# Mutating a nanobody against a Streptomyces DUF6197 protein

Our target was a DUF6197 family protein from Streptomyces, or possibly one domain of it. The site spanned helices bearing hydrophobic and acidic side chains, together with an adjoining loop.

Target sequence: MVTLSVTRSRIAAVLNGTADLLEAEGWDPERNSVIFAIDRAAGYVPGKGGSDAEQTTLDAWDALVTHLDGQLVVLWERTPGRTQLQVVTALRRSAVEVMAS

Starting nanobody: EVQLLESGGGLVQPGGSLRLSCAASGFGLRHFYKYWVRQAPGKGPEWVSTITRKKSNTYYADSVKGRFTISRDNSKNTLYLQMNSLRAEDTAVYYCAKDYYFFPPYPDDYRGQGTLVTVSS

All structures and changes in binding were computed, and none was checked by experiment. Numbering runs sequentially along each chain, not by an antibody scheme.

At the start, the binder's Y35, W47, T50 and Y59 covered the target loop from D69 to L72, while framework residues V37 and P45 met target L75. In CDR2, R53 paired with target D59 and D62. In CDR3, D99, Y101 and Y106 touched target W61, I35 and F36, respectively. A script made each mutant from the best design so far, which we'll call the working design. Mutations were always in the binder.

## R53L and Y100M

Predicted affinity decreased with R53L and Y100M. Leucine lost the arginine's salt bridges to target D59 and D62 and its contact with L58. M100 settled against target I35 and W61, where tyrosine had only grazed the surface, but this apparently could not offset the lost charge pairing.

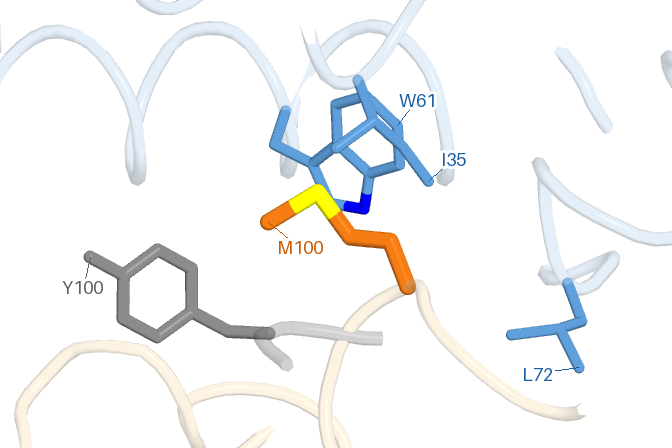
Y100M near target I35, W61 and L72, with the old binder laid onto the new pose, the old side chain gray, the new one orange and target residues blue. These views use one predicted model apiece and draw its polar contacts as dashes; some don't hold up in repeat predictions, and the text doesn't count them.

## R53I and Y106W

The calculation disfavored R53I with Y106W. The salt bridges disappeared again, although the backbone at binder positions 53 and 54 now hydrogen-bonded to target D62. W106 also let go of target F36, so either loss could have contributed.

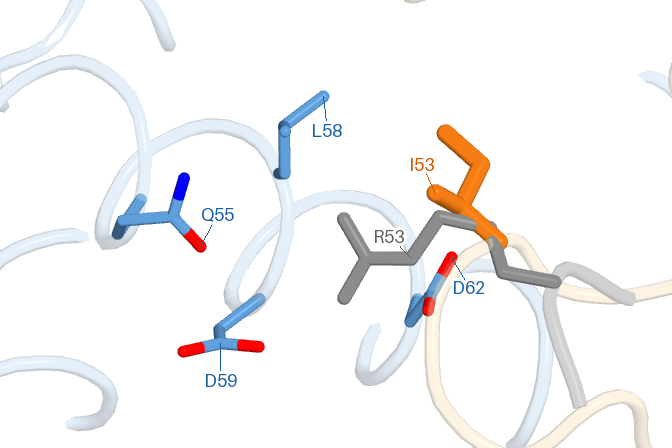
R53I beside target Q55, L58, D59 and D62.

## Y35S, P104F and Y110M

Together, Y35S, P104F and Y110M were predicted to impair binding severely. Of the original residues, only Y35 had steadily touched the target, at L72. A small, polar serine might cover that leucine poorly, but the mutant gave no reliable complex to inspect.

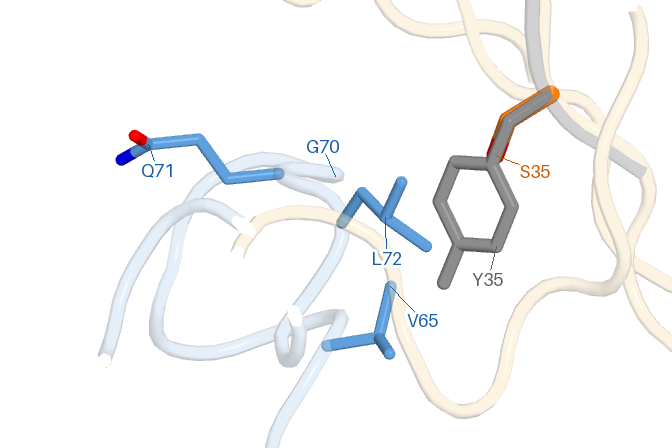
Y35S laid onto the earlier pose, near target V65, G70, Q71 and L72.

## Y33N and P104Y

With Y33N and P104Y, the modelled interaction got much stronger, and this became the working design. In CDR1, N33 hydrogen-bonded to target D62, whereas tyrosine had made no lasting contact. Position 104 had no steady partner before or after.

The binder also shifted. D99 gained a hydrogen bond to target W61 but approached the like-charged D62, W47 lost its hydrogen bond to target G70, and R53 left target L58. Asparagine's short amide suits an aspartate partner, though neither mutation was tested alone.

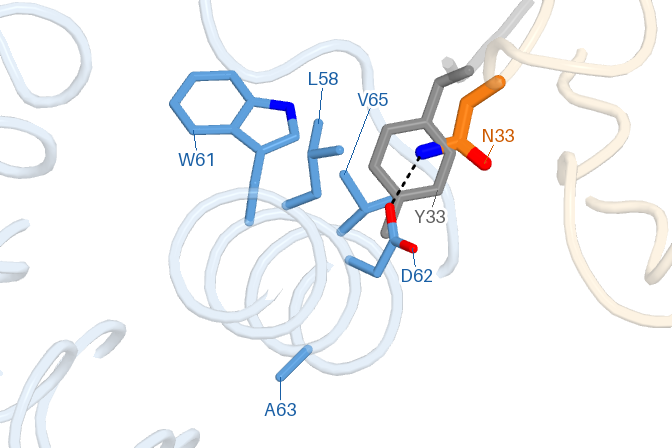
Y33N among target L58, W61, D62 and V65.

## T50Y and Y100F

T50Y with Y100F sharply decreased predicted affinity. The mutant could not be placed with confidence. T50 had hydrogen-bonded to the backbone of target G70, a close approach that a bulky ring might obstruct. Y100 had rested on target I35 and W61, and removing its hydroxyl was chemically the milder change.

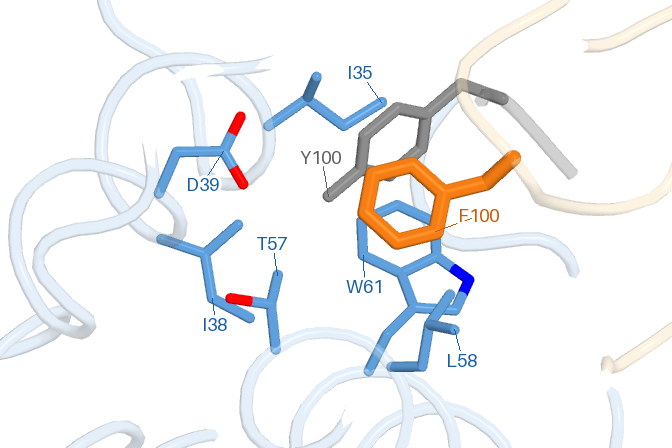
Y100F with target I35, D39, T57 and W61.

## K54R and Y110W

Predicted binding was essentially unchanged by K54R and Y110W, so neither was kept. Arginine preserved lysine's salt bridge to target D59, as one would expect from their shared charge. W110 added a contact with target L72 without evident benefit.

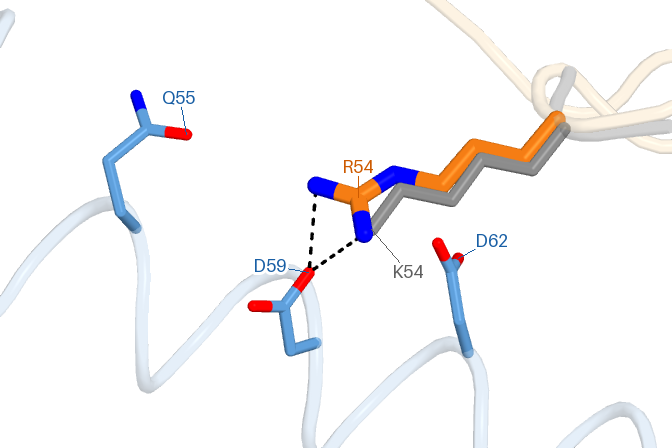
K54R near target Q55, D59 and D62.

## Y35S and Y59T

The pair Y35S and Y59T was strongly disfavored by the calculation. No dependable pose emerged. Binder Y35 had lain against target L72, and Y59 against target D69 and G70, so shrinking both rings plausibly removed much of the support along that loop.

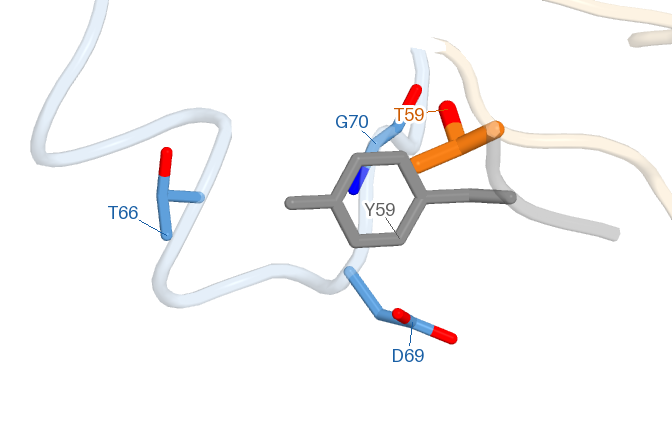
Y59T beside target T66, D69 and G70.

## L29V, K34M and P105Y

L29V, K34M and P105Y were predicted to improve binding, and all three were carried forward. None of these positions steadily touched the target before or after. The pose moved, however, bringing binder Y101 against target T57 and L58. The benefit may therefore have been indirect, and we cannot assign it to one mutation.

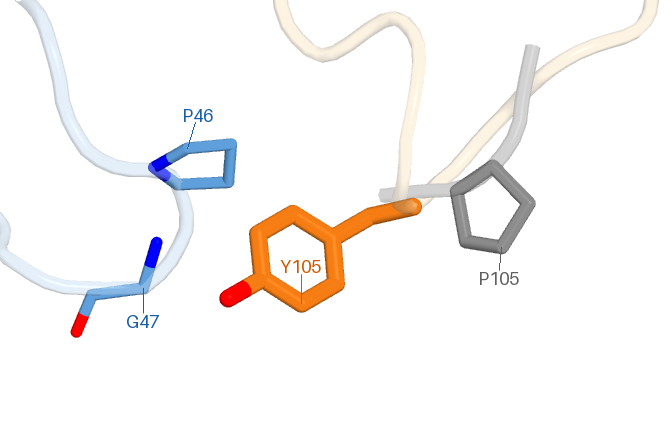
P105Y with target P46 and G47.

## K54N and F102W

After K54N and F102W, the modelled interaction was about as strong as before, and the working design stood. Position 54 traded a salt bridge with target D59 for a hydrogen bond to D62. Position 102 moved from target E54 to L72, while Y101 left target T57 and L58. Gains and losses may have cancelled.

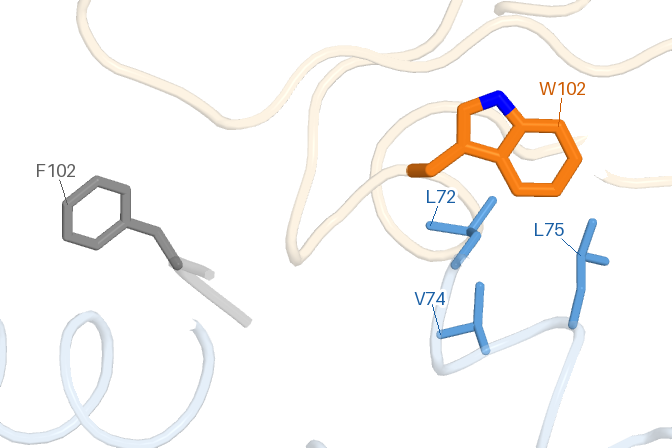
F102W near target L72, V74 and L75, with the old binder laid onto the new pose.

## Y100P and F102P

Predicted affinity increased with Y100P and F102P, and both entered the working design. P100 kept tyrosine's contact with target I35 and added V74, while Y101 gained contact with target I35. P102 gave up phenylalanine's contact with target E54, and R53 lost its bridge to target D59. Proline restricts the backbone, so the pair may have held CDR3 in a shape suited to this hydrophobic patch.

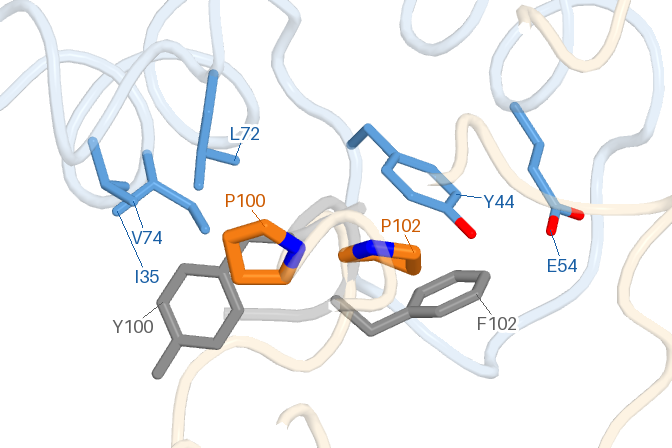
Y100P and F102P with target I35, E54, L72 and V74.

## R53V, Y59F and P100I

The modelled interaction got far weaker with R53V, Y59F and P100I. There was no trustworthy pose to explain why. Valine could not reproduce R53's salt bridge to target D62, and isoleucine removed the proline's constraint beside target I35 and V74. Y59, which had covered target D69 and G70, lost only its hydroxyl.

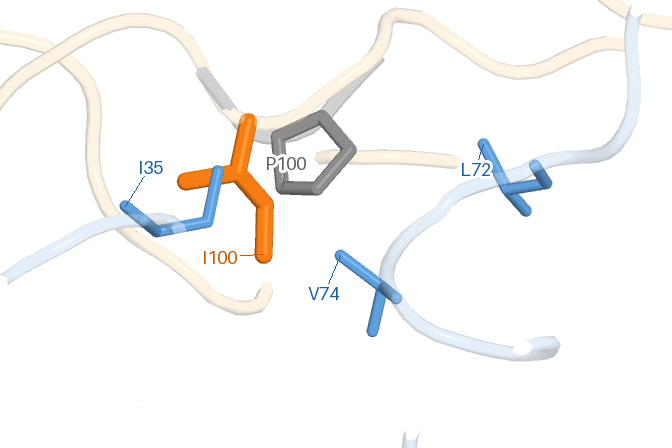
P100I near target I35, L72 and V74.

## P100D and Y104V

P100D with Y104V was predicted to impair binding. Aspartate retained contact with target V74 but lost I35. Y104 had by now come to rest on target I35 too, and the smaller valine scarcely reached it. Poorer coverage of that isoleucine was a plausible cost, as was binder D99 moving close to the negative charge of target D62.

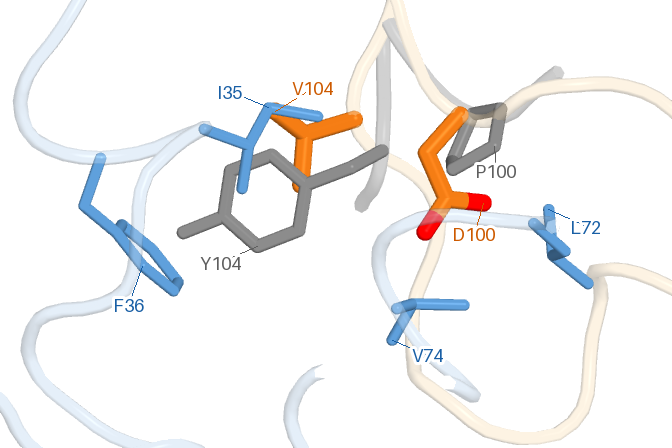
P100D and Y104V with target I35, F36, L72 and V74.

## R53Q, D99Y and Y105T

The calculation heavily disfavored R53Q, D99Y and Y105T. Glutamine lost the salt bridge to target D62, and threonine lost Y105's contact with target F36. Y99 lay against target L72 and V74, abandoning aspartate's hydrogen bond to W61. As the binder shifted, P100 left target I35 and V74, and Y101 also left I35. The disruption was too widespread to pin on one mutation.

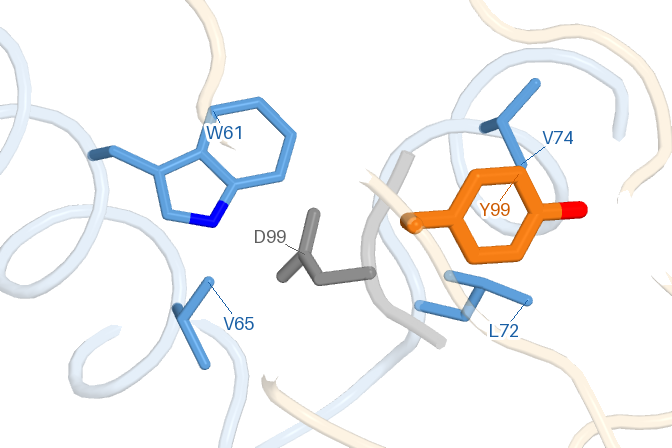
D99Y among target W61, V65, L72 and V74.

## T50A and D99M

A large decrease in predicted affinity followed T50A and D99M. A50 still touched target G70 and M99 still touched target W61, but both hydrogen bonds were gone. In the altered pose, Y101 lost target I35 and I38 and its hydrogen bond to D39.

W47 regained its bond to target G70, R53 regained target D59, and P102 reached target T57, without making up the difference. The two polar side chains may have helped set the binder's orientation.

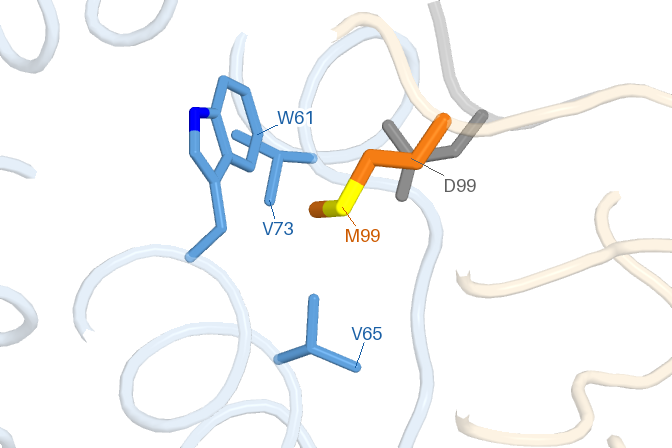
D99M beside target W61, V65 and V73.

## T50K and Y101I

T50K and Y101I made the modelled interaction much weaker. The mutant's placement was uncertain. Y101 had nestled among target I35, I38, D39, L58 and W61, hydrogen-bonding to D39, and isoleucine offered neither its reach nor its hydroxyl. A long lysine may also have fitted poorly where T50 met target G70.

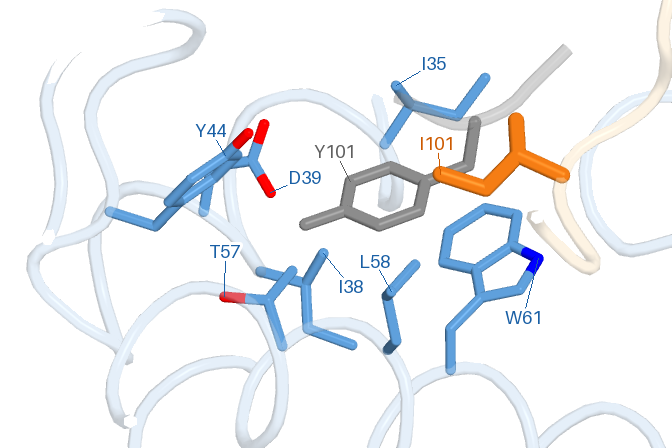
Y101I among target I35, I38, D39, L58 and W61.

## Y35V and Y105F

Predicted affinity held roughly steady with Y35V and Y105F, and they were not adopted. Valine kept the contact with target L72, suggesting that a smaller hydrophobic residue could serve there. F105 lost target F36, but binder Y106 took over that contact, and D99 gained one with target L72.

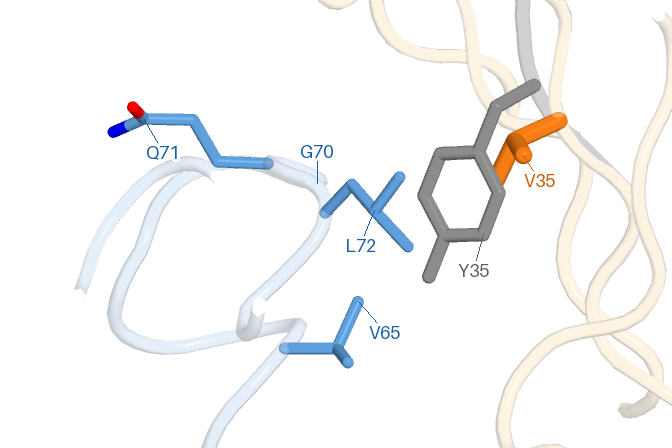
Y35V near target V65, G70, Q71 and L72.

## T50Y and Y104V

Combining T50Y with Y104V was predicted to impair binding greatly. No convincing complex was obtained. Tyrosine may have crowded target G70 where threonine had hydrogen-bonded, while valine offered less surface to target I35 than Y104 had. Their effects could not be separated.

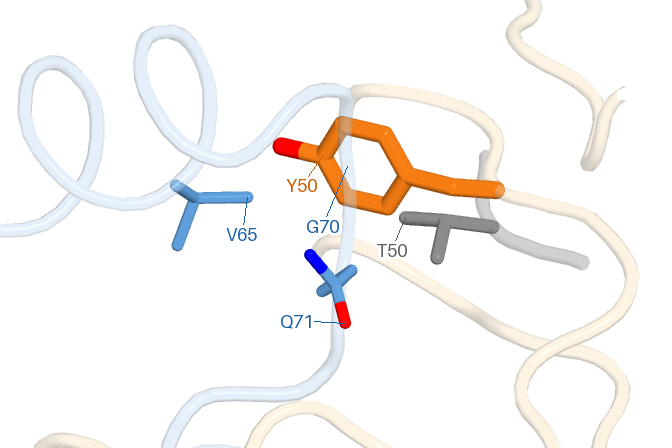
T50Y beside target V65, G70 and Q71.

## L29V, Y33N, K34M, Y100P, F102P, P104Y and P105Y together

The best design overall carried these seven mutations. Its predicted binding was far stronger than that of the start, and its interface was modelled with confidence.

Final sequence: EVQLLESGGGLVQPGGSLRLSCAASGFGVRHFNMYWVRQAPGKGPEWVSTITRKKSNTYYADSVKGRFTISRDNSKNTLYLQMNSLRAEDTAVYYCAKDPYPFYYYPDDYRGQGTLVTVSS

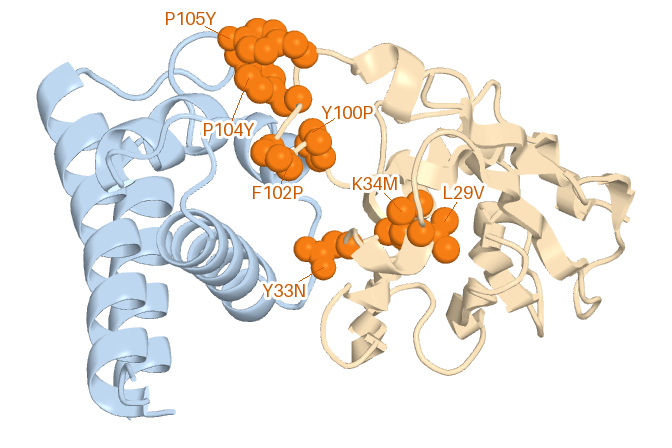
The final complex, with the target pale blue, the binder pale orange and side chains that differ from the start as orange spheres.

So what did this target want from a binder? Along its helices, the predictions favored a CDR3 with prolines at 100 and 102 and with tyrosines covering hydrophobic surface. Y101 sat among target I35, I38, L58 and W61 while bonding to D39, Y104 met target I35, and Y105 met target F36. They also favored a short hydrogen-bond acceptor, D99, beside target W61.

At the acidic patch, the favored design offered target D62 a donor, N33, and a positive charge, R53. Binder position 54 appeared more tolerant, accepting arginine or asparagine. Against the target loop, the predictions favored a small, hydrogen-bonding T50, an aromatic Y59 and a hydrophobic side chain at 35. Framework residues W47, V37 and P45 supported the interface but were never varied.

The calculation disfavored every mutant that replaced binder T50, R53, D99 or Y101, swapped out P100, or put serine at 35. Those mutations always came with others, so each is a change to avoid provisionally, with its individual cost unknown.